Engineer: The target, a YugN-like family protein from Rothia, exposes hydrophobic side chains among acidic ones across its strands and loops. How can a minibinder cover the greasy parts without burying unpaired charges?

Target sequence: MAQDTGIKEVSYALAREFGWELEYNGGLELDGEFLDDADLSRTFRVGGRAHRYVLNLSFDDTTAYGYTLLEEPESPNPVPAAFGGELFVPASGTTITEKYYFTSPEDMVAEARTALTALLKKVS

Starting binder: SEELRALLLKIVIKYLKFKKEVPKSSVDILLRDLKLFIEEFDKAKTDDEKRDVVDRLKDYLKLVLGVDIDPSISDDDTRDVIQRFVNFIEKNQ

This is the structural model for those sequences.
């Protein structure tokens, strides 16, 4: 099945609604099925400092995996690689809210919109 | 099976987040290490050697991706899921 334009449209619509930047990774193939991933992001000045917020949306044709709303995480940390050298792993970011395993993309987006609205009240 | 598919999806979701937050060289090293774990598993001659490889692989996945693998999942199934994950990474580079 080609990329699901309905799911892509929903993420674009949400980004337009809130004026956030969108990075969309569609058409990822996993074990014969397609997986979509999208990040919405925006920077606000809060108390004179810049704070970057990210909303991640993940879904496929049959499952809306979830959303995560977070403040940009700390710099990644180096750890030993298994077969020599080192690699960086993500530091824990500050998760504002998240929820997984929705039965529909519409329900996921509705809850994500509520989370974004609550965030905007705090930072605007 | 549905359990193994759910595990694979969980790993992929964690990987997509990892990929966005780390330098590309760390993604390359993750891929290299996973392939080497699979190679060690496939070369292992005994069940004990296979178990040792999978135990180290599980520790690595926990450290790097924050993924826990249910102990009820067999060593062979674990290897197969990781091979599918490697295939995903290579297809979507």

Analyst: All structures and binding changes here are computed, not measured. Each candidate adds several binder mutations to the working design, the best so far, so explanations for individual positions are inferences.

Engineer: Binder Pro23 touches target Phe88; Asp33 contacts target Ala82 and Phe83, hydrogen-bonding to the former's backbone; Arg56 has no steady partner. Evaluate p.Pro23Ala/p.Asp33Gly/p.Arg56Ile: better, worse, or equivalent?

Analyst: Far worse, by prediction. No reliable pose emerges, so contacts cannot explain it, though glycine may loosen helix 2.

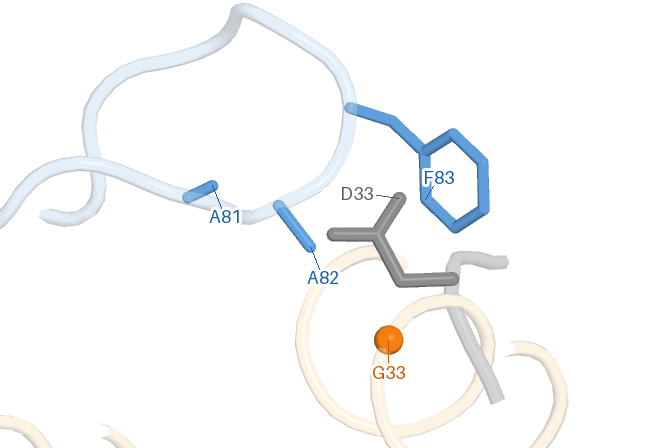
Binder p.Asp33Gly near target Ala82 and Phe83, with the old side chain gray, the new orange and target residues blue. In every panel, a dashed line is a polar contact in that particular model; the text counts only contacts that most of the models share.

Engineer: Glu2 has no steady partner, Ile13 grazes target Tyr65, and Glu21 touches target Pro90. Would p.Glu2Thr/p.Ile13Gln/p.Glu21Tyr likely compromise the hold?

Analyst: Unlikely; the predicted hold tightens greatly, making this the working design. Thr2 stays free, Gln13 meets target Tyr100, and Tyr21 covers target Leu70, Glu72, Pro73 and Pro90. A ring plausibly suits those prolines better than a carboxylate.

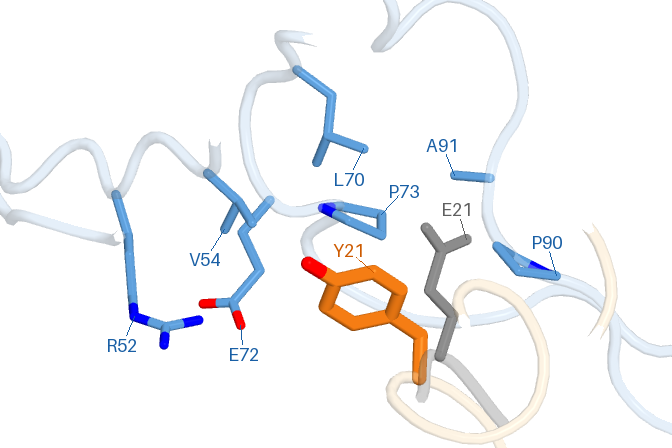
p.Glu21Tyr near target Leu70, Glu72, Pro73 and Pro90.

Engineer: Arg5 and Arg84 pair with target Glu33 and Asp31; Val12 touches target Leu30. Label p.Arg5Val/p.Val12Ile/p.Arg84Pro: beneficial, detrimental, or neutral?

Analyst: Neutral in the prediction, and not adopted. Ile12 keeps its contact while both salt bridges vanish, suggesting they contribute little.

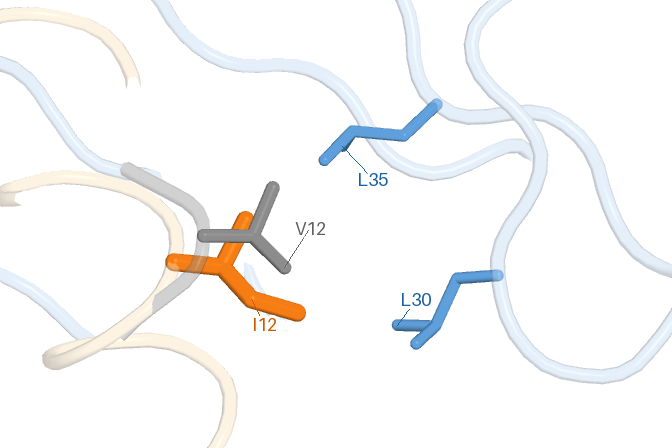
p.Val12Ile near target Leu30 and Leu35.

Engineer: Arg5 pairs with target Glu33; Asp33 and Phe37 lie against target Ala82 and Phe83. Briefly, what is the expected effect of p.Arg5Ala/p.Asp33Asn/p.Phe37Ile?

Analyst: Expected to diminish binding greatly. Ala5 and Ile37 lose contact, and Asn33 only grazes target Phe83, probably releasing that loop.

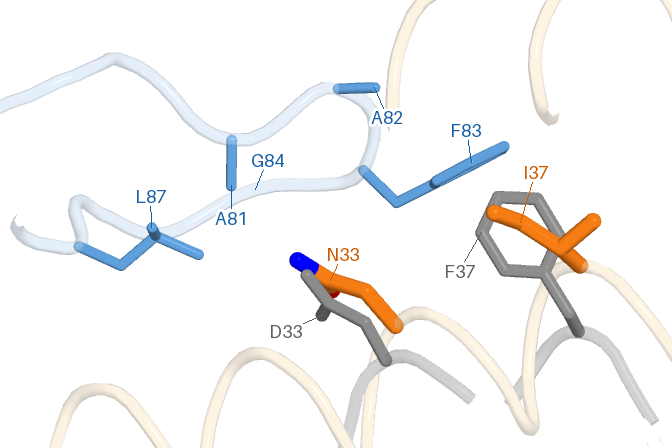
p.Asp33Asn/p.Phe37Ile near target Ala82 and Phe83.

Engineer: Tyr21 covers the target's proline patch; Arg32 and Asp33 hydrogen-bond to its Phe83 loop backbone. What does p.Tyr21Leu/p.Arg32Ser/p.Asp33Trp do to affinity?

Analyst: Lowers predicted affinity sharply. Leu21 keeps only target Pro90, Ser32 disengages, and Trp33 touches target Phe83. Bulk apparently cannot replace those hydrogen bonds.

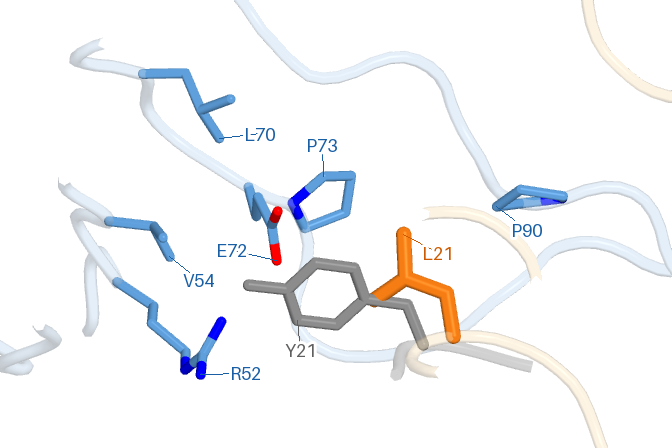
p.Tyr21Leu near target Pro73 and Pro90.

Engineer: Gln13 touches target Tyr100, Lys17 grazes target Thr68, and Tyr21 covers the proline patch. What happens with p.Gln13Met/p.Lys17Glu/p.Tyr21Leu?

Analyst: Modelled binding is roughly unchanged, so the working design stays. Met13 adds target Ser58 and Gly66, perhaps offsetting repulsion between Glu17 and target Glu98. Leu21 retains most of the patch.

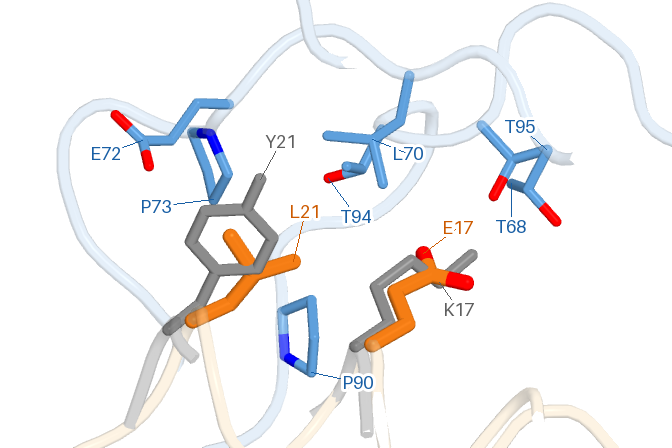
p.Lys17Glu/p.Tyr21Leu near target Leu70, Pro73 and Pro90.

Engineer: Val12 touches target Leu30, Lys20 pairs with target Asp39, and Val22 spans target Phe88, Val89 and Pro90. Evaluate p.Val12Ile/p.Lys20His/p.Val22Met: better, worse, or equivalent?

Analyst: A worse predicted binder. Ile12 holds its contact, but His20 disengages and Met22 keeps only target Val89. Compact valine may fit there better.

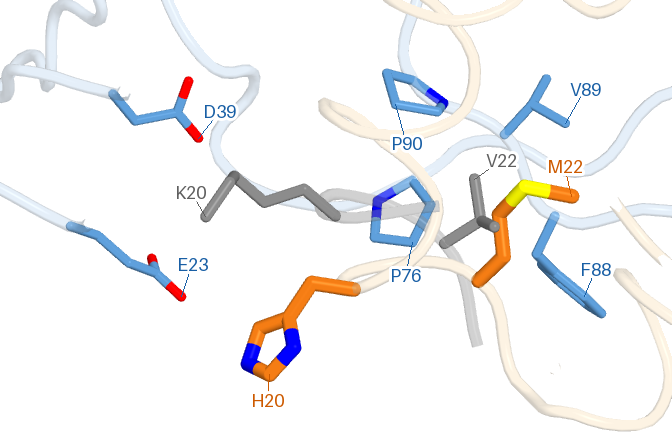
p.Lys20His/p.Val22Met near target Asp39, Phe88 and Val89.

Engineer: Val12, Leu36 and Leu63 touch target Leu30, Phe83 and Val79, respectively. Would p.Val12Phe/p.Leu36Phe/p.Leu63Tyr likely compromise the hold?

Analyst: Yes, the prediction is weaker. All keep their partners, and Tyr63 hydrogen-bonds to target Pro80's backbone, but binder Leu16 loses target Leu28. The larger rings may displace neighbouring contacts.

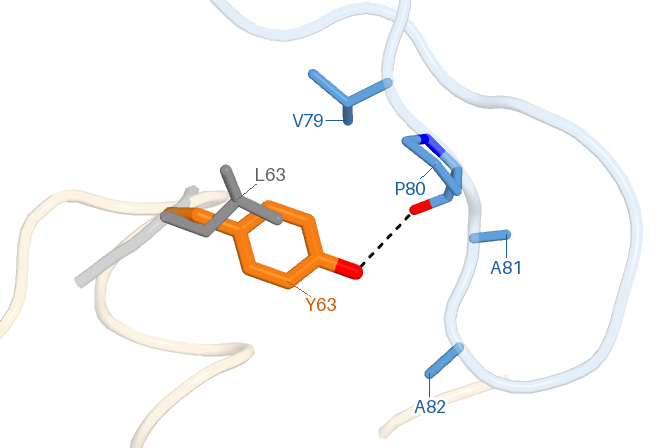
p.Leu63Tyr near target Val79 and Pro80.

Engineer: Ala6 has no steady partner, Lys10 grazes target Tyr101, and Leu63 touches target Val79. Label p.Ala6Pro/p.Lys10Phe/p.Leu63Ile: beneficial, detrimental, or neutral?

Analyst: Beneficial, as predicted binding improves; this becomes the working design. Pro6 meets target Tyr101, Phe10 meets target Tyr100, and Ile63 retains its partner. Covering those tyrosines with nonpolar surface probably helps.

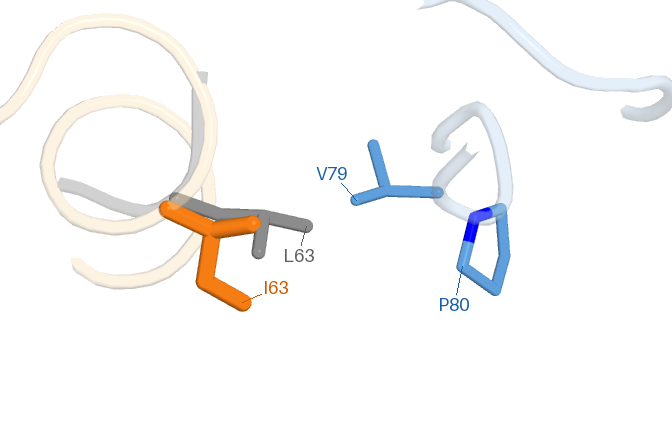
p.Leu63Ile near target Val79 and Pro80.

Engineer: Tyr21 covers the proline patch, Ile63 touches target Val79, and Val64 touches target Leu87 and Val89. In short, what should p.Tyr21Leu/p.Ile63Val/p.Val64His do?

Analyst: It is expected to diminish binding. Leu21 stays on the prolines, Val63 barely reaches the target, and His64 hydrogen-bonds to target Pro80's backbone. Burying polar histidine among hydrophobic residues may outweigh that bond.

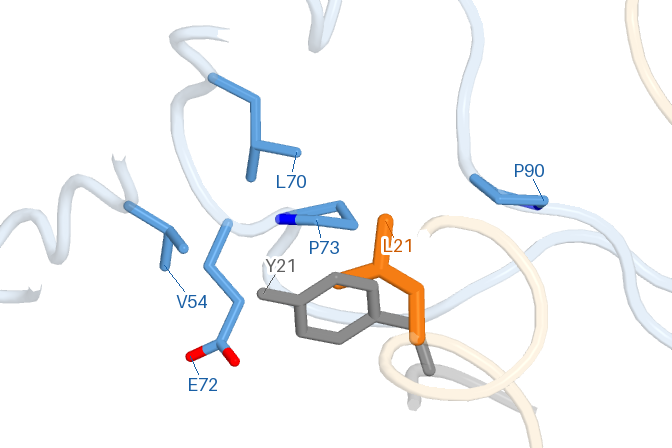
p.Tyr21Leu near target Leu70, Pro73 and Pro90.

Engineer: Arg5 pairs with target Glu33, Asp33 grips the target's Phe83 loop, and binder Phe88 covers target Leu28, Glu29 and Leu30. What does p.Arg5Ile/p.Asp33Thr/p.Phe88Ile do to affinity?

Analyst: Lowers computed affinity greatly. Ile5 disengages, Thr33 merely brushes the loop, and Ile88 keeps only target Leu30, probably weakening two patches together.

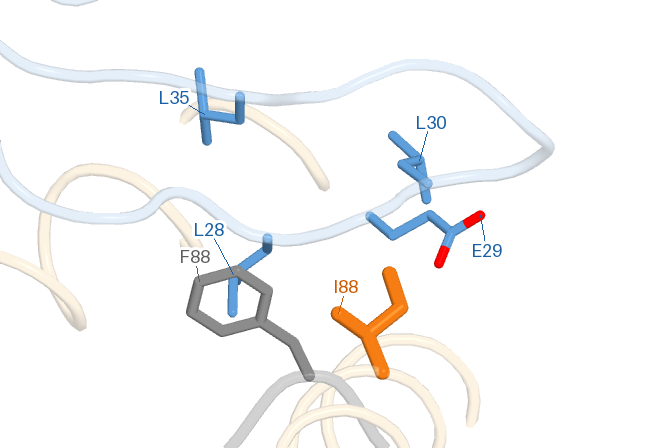
Binder p.Phe88Ile near target Leu28, Glu29 and Leu30.

Engineer: Lys17 contacts target Leu70 and Thr95, Ile29 touches target Leu87, and Asn92 hydrogen-bonds to target Glu29's backbone. What happens with p.Lys17Val/p.Ile29Asp/p.Asn92Thr?

Analyst: Predicted binding weakens. Val17 shifts to target Asn56, Thr92 loses the backbone bond, and Asp29 presses a charge against target Leu87, which is probably costly.

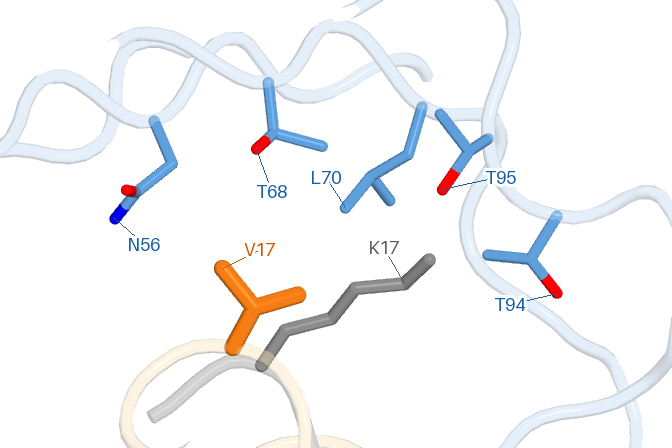
p.Lys17Val near target Asn56, Leu70 and Thr95.

Engineer: Phe18 covers target Val89 and Pro90, Asp33 grips the target's Phe83 loop, and Arg84 pairs with target Asp31. Evaluate p.Phe18Gly/p.Asp33Ser/p.Arg84Glu: better, worse, or equivalent?

Analyst: Far worse as modelled, with a shifted pose. Gly18 scarcely makes contact, Ser33 lets go, and Glu84 faces a like charge. Losing two likely anchors could explain the movement.

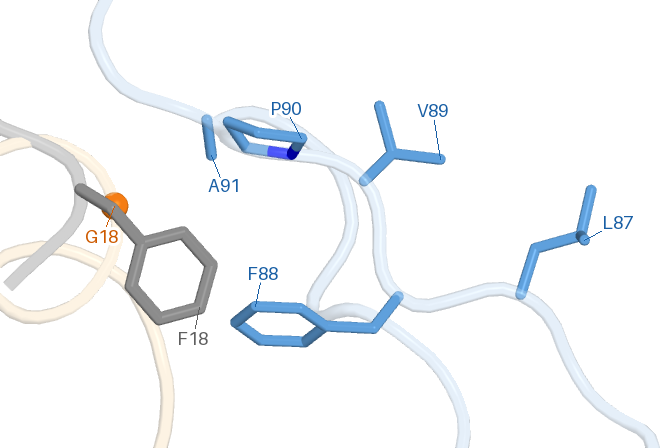
p.Phe18Gly near target Val89 and Pro90.

Engineer: Pro6 touches target Tyr101; Gln13 contacts target Asn56, Ser58 and Tyr100; Lys17 contacts target Leu70 and Thr95. Would p.Pro6Arg/p.Gln13Phe/p.Lys17Gln likely compromise the hold?

Analyst: Unlikely; the predicted hold is similar, and the working design stays. Arg6 and Phe13 preserve the packing, while Gln17 hydrogen-bonds to target Thr68 and Tyr100, apparently an even exchange.

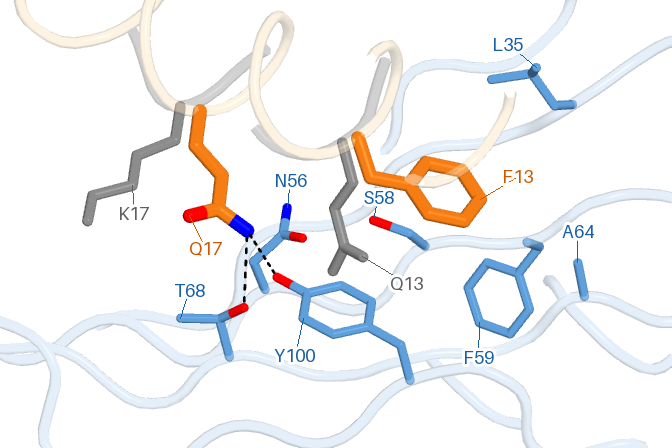
p.Gln13Phe/p.Lys17Gln near target Ser58, Thr68 and Tyr100.

Engineer: Phe10 touches target Tyr100, Lys14 bonds to target Glu98 and Tyr100, and Arg32 to the target's Phe83 loop backbone. Label p.Phe10Trp/p.Lys14Ser/p.Arg32Gln: beneficial, detrimental, or neutral?

Analyst: Detrimental, by prediction. Trp10 keeps its partner, but Ser14 and Gln32 give up those polar bonds, the likelier cause.

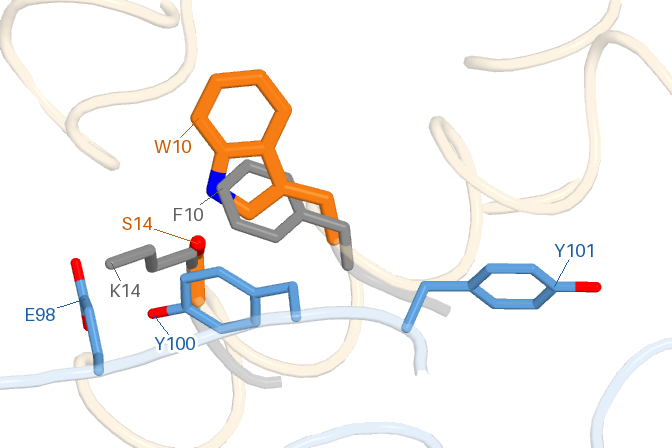
p.Phe10Trp/p.Lys14Ser near target Glu98 and Tyr100.

Engineer: Phe18 covers target Val89 and Pro90, Arg56 grazes target Phe83, and Tyr60 touches target Ala82. Briefly, what is expected from p.Phe18Ile/p.Arg56Phe/p.Tyr60Phe?

Analyst: Diminished binding is expected. Both new phenylalanines touch target Ala82, but Ile18 loses target Val89 and binder Asp33 loses one backbone bond; either loss could matter.

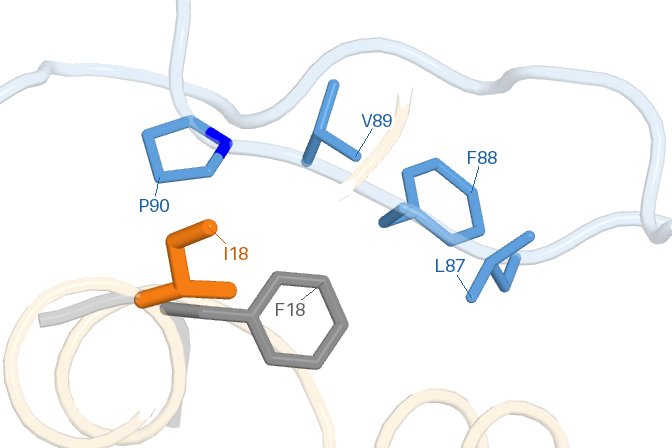
p.Phe18Ile near target Val89 and Pro90.

Engineer: Leu16 touches target Leu28, Tyr21 covers the proline patch, and binder Leu30 grazes target Leu87. What does p.Leu16Lys/p.Tyr21Ile/p.Leu30Thr do to affinity?

Analyst: Lowers predicted affinity steeply. Lys16 trades hydrophobic packing for a salt bridge to target Asp37, and Ile21 loses target Glu72. Thr30 still barely makes contact but might unsettle the binder's fold.

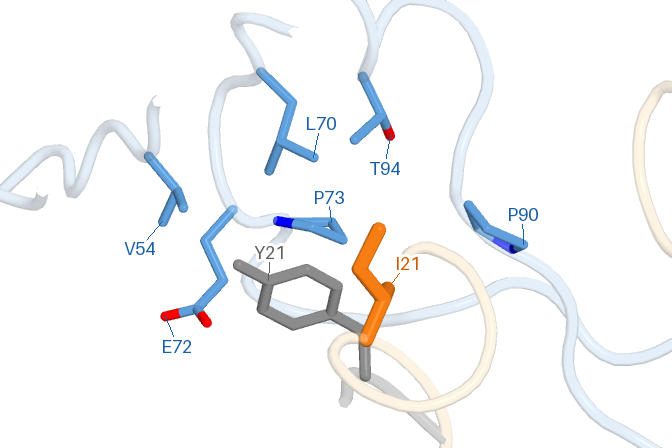
p.Tyr21Ile near target Glu72, Pro73 and Pro90.

Engineer: Phe10 touches target Tyr100; Asp33 and Leu36 meet target Phe83. What happens with p.Phe10Arg/p.Asp33Gln/p.Leu36Phe?

Analyst: Computed binding gets much weaker. Arg10 pairs with target Glu98, apparently too little compensation for Gln33 and Phe36 both leaving the loop.

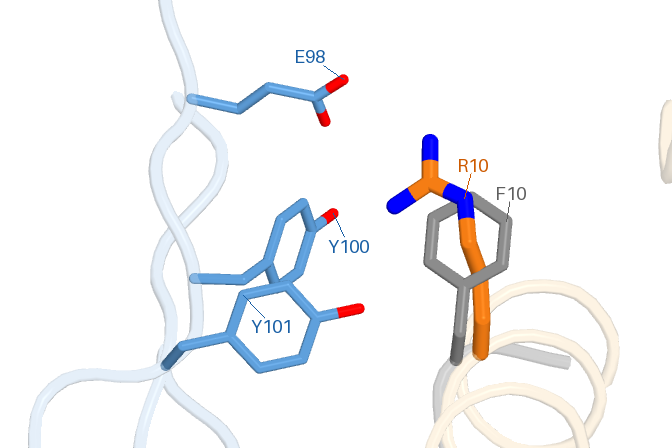
p.Phe10Arg near target Glu98 and Tyr100.

Engineer: Leu9 touches target Leu30 and Leu35, Tyr21 covers the proline patch, and Phe37 meets target Ala82 and Phe83. Evaluate p.Leu9Arg/p.Tyr21Leu/p.Phe37Tyr: better, worse, or equivalent?

Analyst: Far worse in the prediction. All three keep their partners, and Arg9 even pairs with target Asp60, so contacts explain little. Burying its charge beside leucines is one possibility.

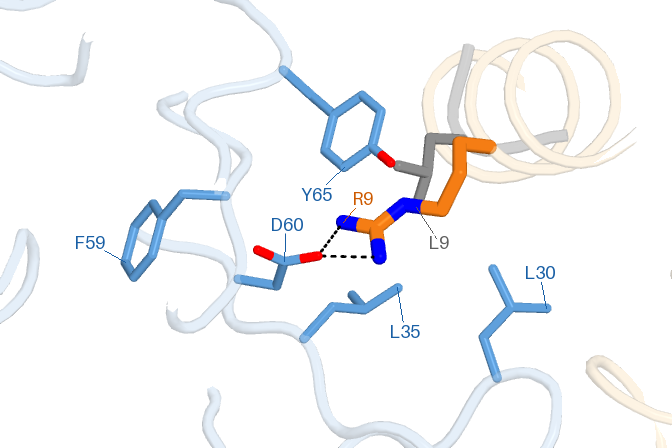
p.Leu9Arg near target Leu30, Leu35 and Asp60.

Engineer: Which design is best overall?

Analyst: The one combining p.Glu2Thr/p.Ile13Gln/p.Glu21Tyr with p.Ala6Pro/p.Lys10Phe/p.Leu63Ile. Its interface is confidently modelled, and its predicted binding is far better than the starting binder's.

Final binder: STELRPLLLFIVQKYLKFKKYVPKSSVDILLRDLKLFIEEFDKAKTDDEKRDVVDRLKDYLKIVLGVDIDPSISDDDTRDVIQRFVNFIEKNQ

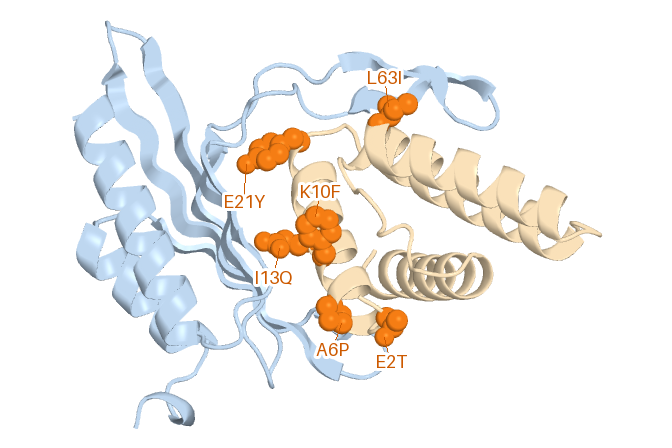
The final complex, with the target pale blue, the binder pale orange and side chains differing from the start as orange spheres.

Engineer: What does this target want from a binder?

Analyst: The predictions favor rings along helix 1: Pro6 and Phe10 on the target's tyrosines, Phe18 and Tyr21 around its prolines. They also favor Asp33 and Arg32 hydrogen-bonding to the backbone of the target's Phe83 loop, with binder Leu36 and Phe37 packed alongside. Every candidate replacing Asp33 fares far worse, although none changes it alone.

Elsewhere on the binder, they favor nonpolar Leu9, Leu16, Val22, Ile29, Ile63, Val64 and Phe88, supported by polar bonds from Lys14, Lys20 and Asn92. Positions 13 and 17 appear more tolerant. They disfavor charged or polar groups against hydrophobic patches, enlarging several packed side chains at once, and trading packing for salt bridges.